The starting design is a 63-residue minibinder that lays two helices and a C-terminal loop against its target, a glycosyl hydrolase family 31 C-terminal domain-containing protein from Actinomycetes. All structures and effects on binding described here are computed predictions, not laboratory measurements.

Target sequence: MTGGPNEVWSYGEEAYGILQDHLLLRERLRPYLTQLSEDAHRTGAPPMRPLLFDFPDDEHAWTVDDQFLLGPDLLVAPVYEAGARTRRVYLPSGARWLDPATGRVTEGGTTLEADAPLERVPVFVREGADIAPLLH

Starting binder sequence: MTVKEKMKKVQRKMAKAFVELQALKKKGYSEESPEYQAVVKKWAEYNDEMLQIMIDNPHEFFN

Here is the predicted structure of the unmutated complex.
Amino acid sequence: MTGGPNEVWSYGEEAYGILQDHLLLRERLRPYLTQLSEDAHRTGAPPMRPLLFDFPDDEHAWTVDDQFLLGPDLLVAPVYEAGARTRRVYLPSGARWLDPATGRVTEGGTTLEADAPLERVPVFVREGADIAPLLH
Amino acid sequence: MTVKEKMKKVQRKMAKAFVELQALKKKGYSEESPEYQAVVKKWAEYNDEMLQIMIDNPHEFFN
């Protein structure tokens, strides 16, 4: 912890490393996760947040509470239903979304049925994000 | 409570805090003000709560 009101986020850095490993993300996401931690220190923006945080003008995003954002560019959709191999994922309007597993890009403002194989959580990347090429 | 219900609950708390911050901004509070920083602290606590839920329940998040 480094002090100041916005520094409360810093104690979570080891836990975010664990998150990176468990989402099957490559080592190349470390700079992004570091930037999220730095943003939390400087502005108070929480690294993990509801969809509405970055898409406040999307009425539907306000109602989605079983997905979250890891920063502005990474949408995470946990599979809570035991044994499920797919789940419905809402992609917020105002962006296009890349599925790193398939390379497919989908216009936001839509819901799709995402594959959820064992050992993987459905994840979508905002098209054009610096991290998008790193996940493919 | 299920893991899903715990996550939904904390996300609703974060949404409420977001609305509070927007209201403070509209009233002219600076980001350095104690009022604004009190809400930022709530966000931090909720974010830590979300992270803890994920760590405590790895098969829902890290399968």

On the binder's first helix, Lys8 and Arg12 form salt bridges with target Asp65, while Met14 and Phe18 cover a largely hydrophobic surface. The second helix places Trp43, Asn47 and Met50 along the target loop running from Gly44 to Met48, and the binder's tail reaches target Tyr80 and Glu119. Each trial is compared with the parent, the best design up to that point.

## Trial 1: Asn47 to His

Mutating Asn47 to His in the binder's second helix is expected to enhance affinity, and the variant becomes the parent. Histidine gives up a hydrogen bond to target Tyr16 but keeps the one to the Met48 backbone, and adds Pro47 to the contacts with Trp9, Pro46 and Met48. Its ring may fit this loop more fully while still satisfying the backbone.

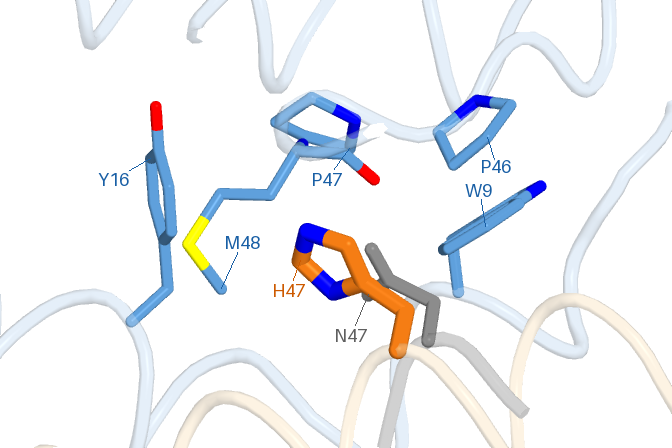
Binder Asn47 (gray) to His (orange), with target Trp9, Tyr16, Pro46, Pro47 and Met48 in blue. Dashes in these pictures mark polar contacts in a single prediction; some don't hold up in repeat predictions, and the text doesn't count them.

## Trial 2: Gln37 to Lys

With Gln37 to Lys, earlier in the same helix, predicted binding is essentially unchanged, and the parent stays. A hydrogen bond to target Asn6 gives way to a glancing contact with Pro5. Either that bond matters little or contacts gained elsewhere offset its loss.

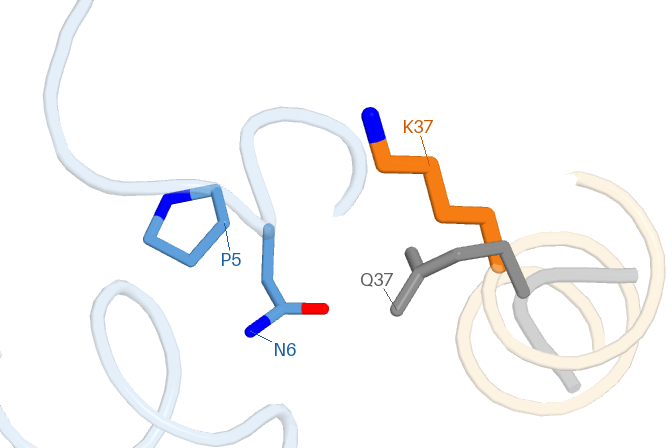
Gln37 to Lys beside target Pro5 and Asn6.

## Trial 3: Met50 to Phe

Changing Met50 to Phe is expected to reduce affinity sharply, and the mutation is dropped. Methionine reaches from the second helix to target Met48 and Phe68, whereas the mutant cannot be placed reliably on the target. A rigid ring may not fit where a flexible chain did, though there are no dependable contacts to confirm this.

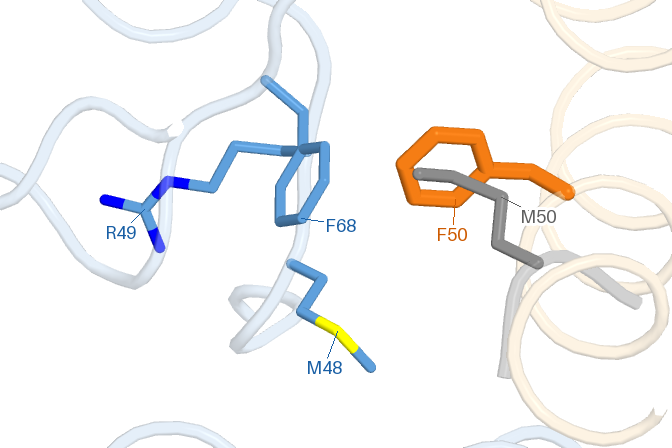
Met50 to Phe with target Met48, Arg49 and Phe68.

## Trial 4: Ala44 to Pro

Ala44 to Pro, in the second helix, comes out ahead in the prediction and is carried forward. Alanine touches target Val8 and Trp9, and proline only Trp9. Elsewhere, binder Met14 gains target Phe53 and binder Glu60 gains target Tyr80, while other contacts lapse. Proline usually strains a helix, and the contacts do not clearly explain its advantage here.

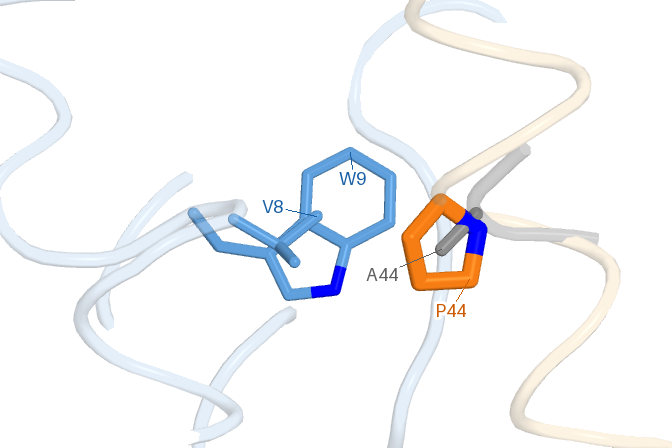
Ala44 to Pro next to target Val8 and Trp9.

## Trial 5: Leu51 to Glu

Leu51 to Glu leaves predicted binding about the same and is not retained. This second-helix side chain exchanges target Leu19 and Met48 for Gly12 and Ala15. Glutamate may be tolerated because it can turn its charge away from the larger hydrophobic residues.

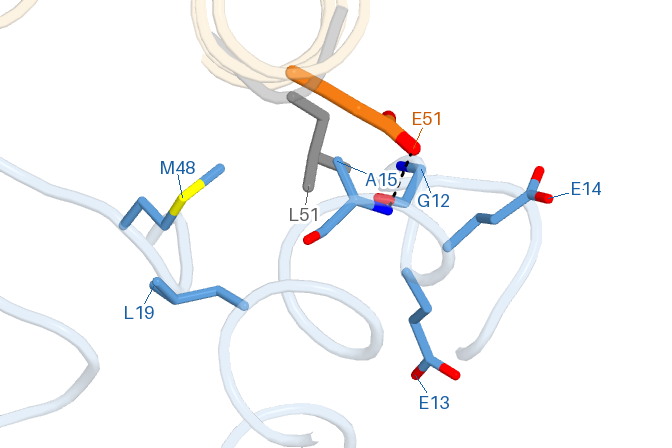
Leu51 to Glu among target Gly12, Ala15, Leu19 and Met48.

## Trial 6: Phe18 to Leu

In the first helix, Phe18 to Leu is expected to hurt, so phenylalanine remains. The ring spans target Leu52, Phe53, Pro56 and Trp62, but leucine reaches only Leu52 and Phe53. This broad patch seems to require size as well as hydrophobicity.

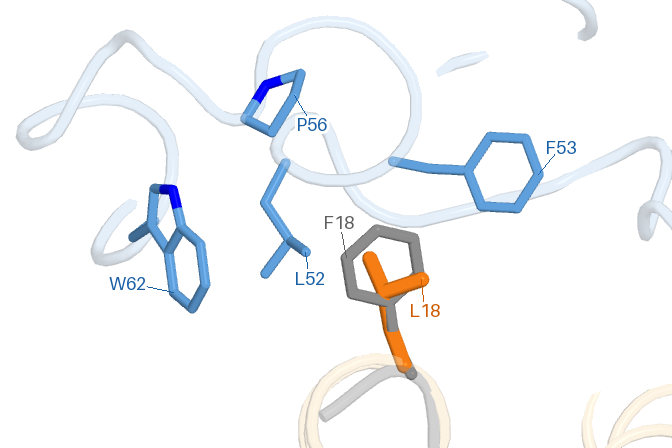
Phe18 to Leu with target Leu52, Phe53, Pro56 and Trp62.

## Trial 7: Pro44 to Leu

The prediction puts Pro44 to Leu level with the parent, which keeps its proline. Leucine extends beyond target Trp9 to Val8, Gly44 and Pro46, but binder Trp43 loses target Gly44 and binder Phe18 loses target Trp62. The local gains may be cancelled by such losses.

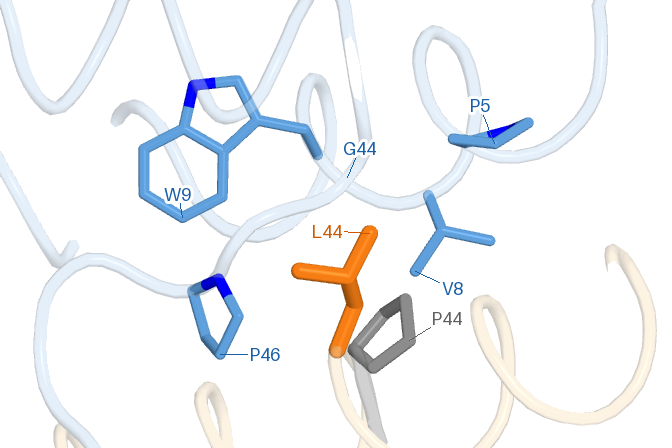
Pro44 to Leu amid target Val8, Trp9, Gly44 and Pro46.

## Trial 8: Asn57 to Tyr and Phe62 to Tyr

When Asn57 to Tyr and Phe62 to Tyr are combined in the binder's tail, predicted binding is improved, and both enter the parent. Position 57 has no lasting target contact before or after. Position 62 moves from target His22 and Leu23 to Leu24, Glu119 and Val121, a partly polar site that may suit tyrosine's hydroxyl. Binder Asp48 also gains a hydrogen bond to target Ser10, while contacts with target Phe68 are lost. Neither mutation can be credited alone.

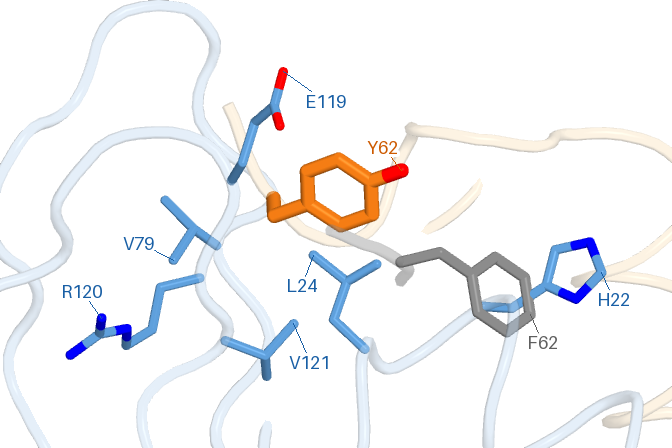
Phe62 to Tyr, with the old binder laid onto the new pose, near target His22, Leu24, Glu119 and Val121.

## Trial 9: Gln11 to Arg

Gln11 to Arg, in the first helix, comes out far behind in the prediction and is discarded. Glutamine hydrogen-bonds to the backbone of target Gln67; arginine only grazes Glu13 and Gly17 in a shifted pose. The salt bridge from binder Arg12 to target Asp65 also disappears. The longer, charged side chain probably cannot be housed at the original site.

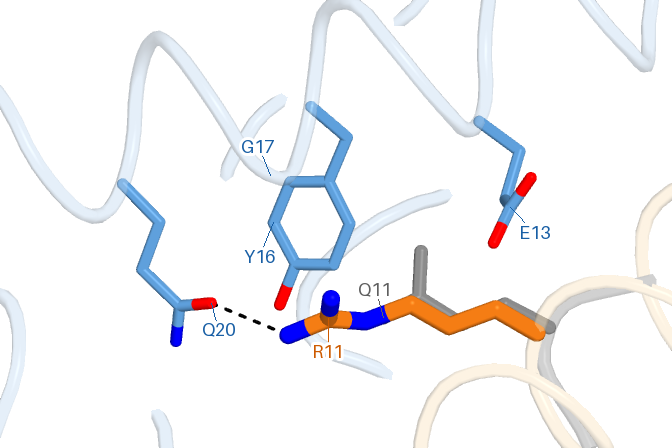
Gln11 to Arg, with the old binder superimposed on the new pose, near target Glu13, Tyr16, Gly17 and Gln20.

## Trial 10: Lys4 to Val and Asp48 to Glu

Pairing Lys4 to Val with Asp48 to Glu makes little difference to predicted affinity, and neither is kept. In the first helix, valine touches target Tyr80 as lysine did. In the second, glutamate moves the hydrogen bond from target Ser10 to Trp9. Both roles appear preserved, although opposing effects could be cancelling.

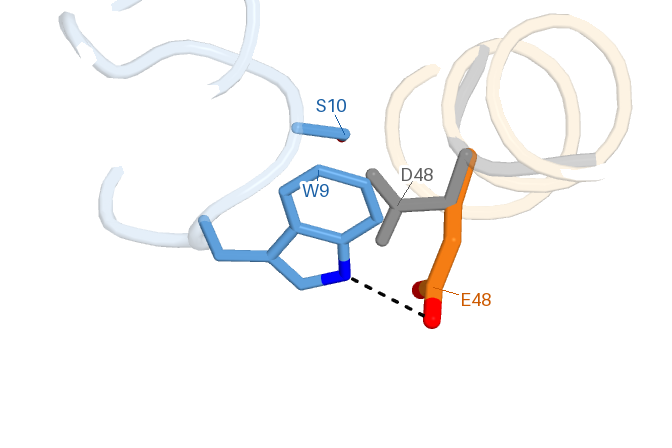
Asp48 to Glu beside target Trp9 and Ser10.

## Trial 11: Lys8 to Asn and Asn63 to Ile

Together, Lys8 to Asn and Asn63 to Ile are expected to reduce affinity, so the parent stands. At position 8, the salt bridge to target Asp65 becomes a hydrogen bond. At the binder's C-terminus, Asn63 hydrogen-bonds to the backbone of target Glu81, Gly83, Ala84 and Glu119. Isoleucine instead lies against target Leu23, Leu25, Val76 and Val123, with a backbone hydrogen bond to Leu23. Either change could account for the decline.

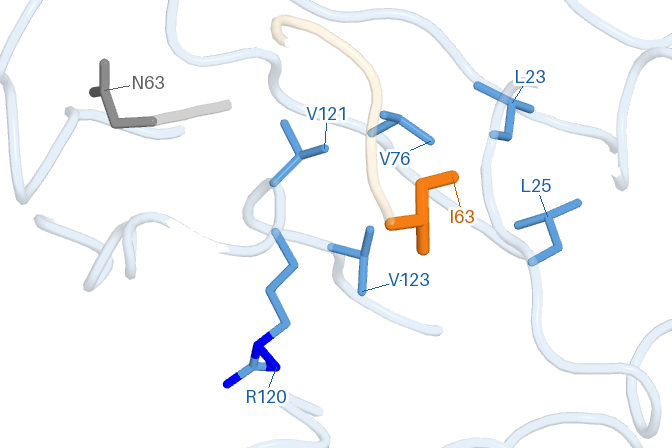
Asn63 to Ile, with the old binder overlaid on the new pose, among target Leu23, Leu25, Val76 and Val123.

## Trial 12: Gln11 to Asn

After shortening Gln11 to Asn, predicted binding is about unchanged, and glutamine stays. Asparagine preserves the hydrogen bond to the target Gln67 backbone and also touches Pro50 and Asp65. Set beside the arginine result, this suggests that a neutral amide of either length suits the site.

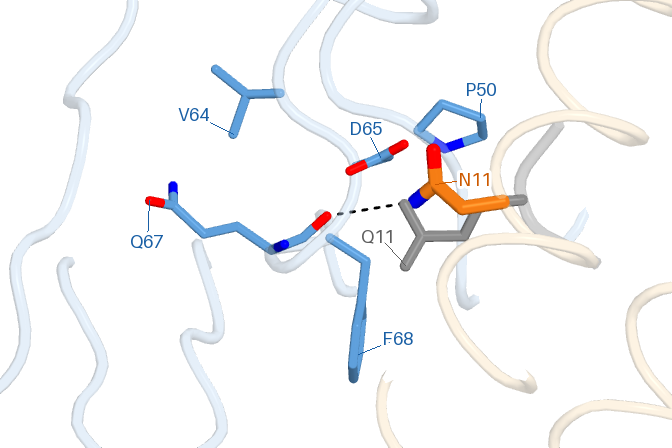
Gln11 to Asn with target Pro50, Asp65 and Gln67.

## Trial 13: Asp48 to Pro

Asp48 to Pro is expected to hurt considerably and is not adopted. The hydrogen bond to target Ser10 vanishes, and proline finds no stable partner. Further along, binder Leu51 and Met54 lose contacts with target Ile18 and His22, respectively. Lacking a backbone amide hydrogen, proline may also distort the helix here, even though it is accepted at position 44.

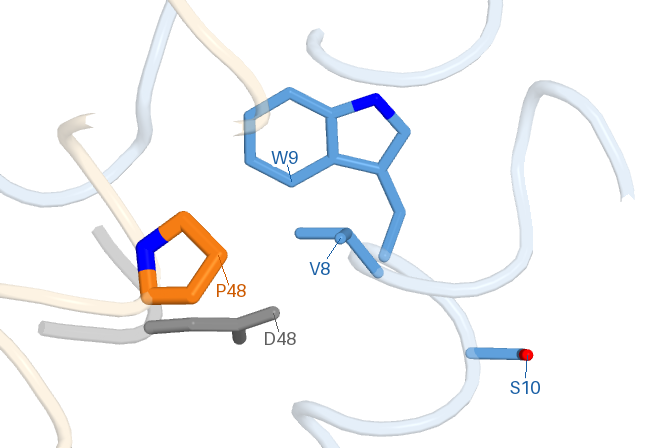
Asp48 to Pro near target Val8, Trp9 and Ser10.

## Trial 14: Pro44 to Asp

With Pro44 to Asp, predicted binding is greatly reduced, and the parent is retained. Proline in this parent rests against target Trp9 and Tyr11, while aspartate makes no consistent contact. Binder Phe18 also loses target Pro56 and Trp62. Since alanine, proline and leucine all touch Trp9, this aromatic surface probably favors a nonpolar partner over a carboxylate.

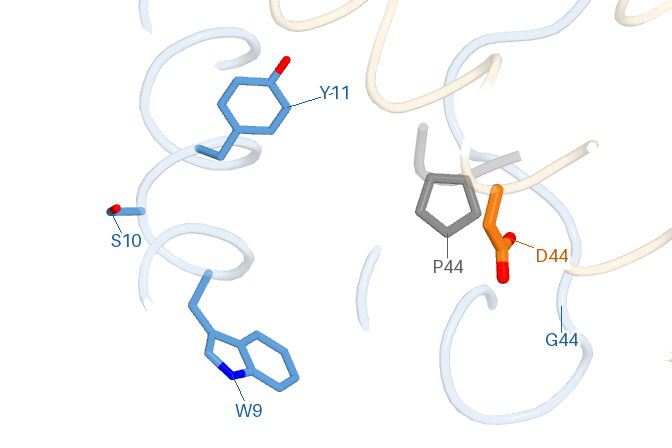
Pro44 to Asp with target Trp9, Ser10, Tyr11 and Gly44.

## Trial 15: Lys8 to Asn and Asn63 to Phe

The combination of Lys8 to Asn and Asn63 to Phe comes out behind in the prediction and is set aside. Binder Asn8 still touches target Asp65, but the salt bridges from positions 8 and 12 are gone. Phenylalanine abandons the hydrogen bonds of Asn63 for a hydrophobic patch including target Leu23, Leu74, Val76 and Val123. This trial alone cannot separate the two effects.

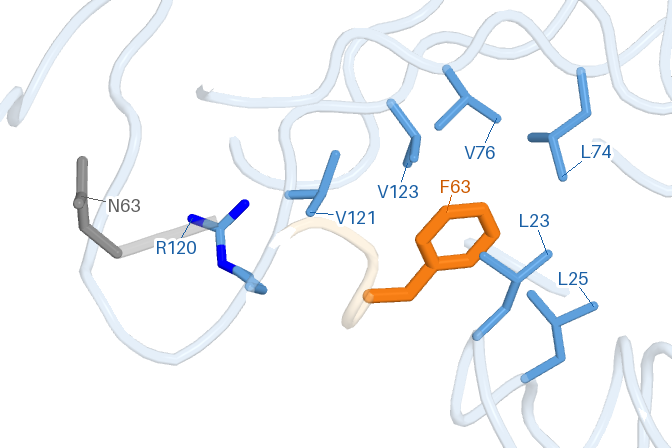
Asn63 to Phe, with the old binder laid onto the new pose, among target Leu23, Leu25, Leu74, Val76 and Val123.

## Trial 16: Asn63 to Phe

On its own, Asn63 to Phe is expected to reduce affinity, and asparagine is kept. The ring contacts target Leu23, Leu24, Val76, Val121 and Val123, but the hydrogen bonds of Asn63 are lost, as is the backbone bond from binder Phe61 to target Val79. This mutation is therefore unfavorable even with Lys8 intact, presumably because hydrophobic contact does not repay the loss of that network.

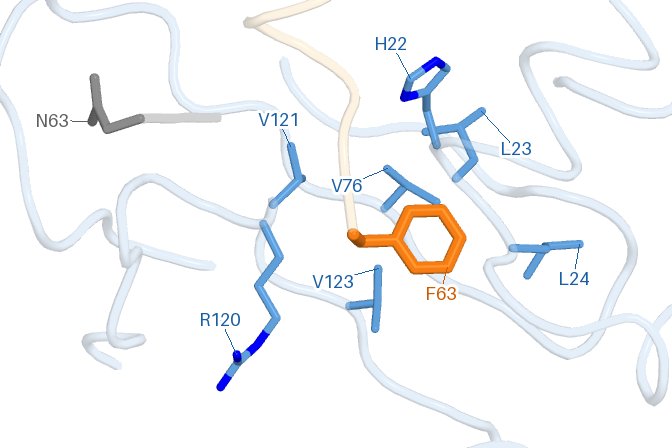
Asn63 to Phe, with the old binder superimposed on the new pose, near target Leu23, Leu24, Val76, Val121 and Val123.

## The resulting design and the target's preferences

The best design overall is the parent formed in trial 8, carrying Ala44 to Pro, Asn47 to His, Asn57 to Tyr and Phe62 to Tyr. It comes out far ahead of the starting design in the prediction, and its interface is modelled with confidence.

Final binder sequence: MTVKEKMKKVQRKMAKAFVELQALKKKGYSEESPEYQAVVKKWPEYHDEMLQIMIDYPHEFYN

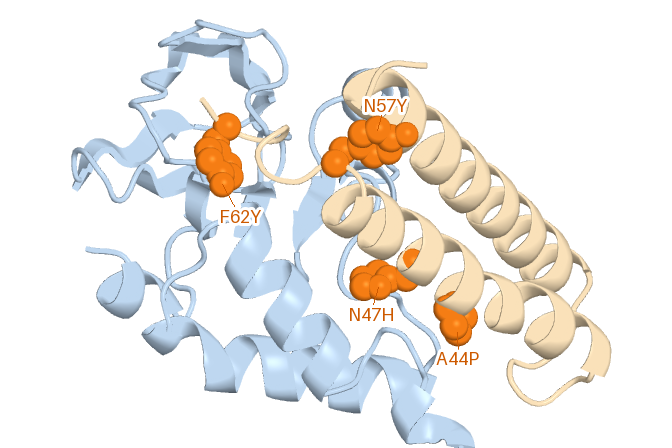
The final complex, with the target pale blue, the binder pale orange and side chains that differ from the start as orange spheres.

On the binder's first helix, the predictions favor a large aromatic residue at position 18, spanning target Leu52, Phe53, Pro56 and Trp62, and a neutral amide at 11 for the target Gln67 backbone. Basic residues at 8 and 12 pair with target Asp65, though their contribution is not isolated.

On the second helix, they favor proline or leucine at 44 against target Trp9, histidine at 47 and flexible methionine at 50 against target Met48, and a hydrogen-bonding acidic residue at 48. Positions 37 and 51 appear more tolerant. In the tail, they favor asparagine at 63, bonded to the target backbone, and the tyrosines at 57 and 62 as a pair.

The changes to avoid, according to the predictions, are above all arginine at 11, aspartate at 44, proline at 48 and phenylalanine at 50, followed by the smaller leucine at 18 and a bulky hydrophobic residue at 63.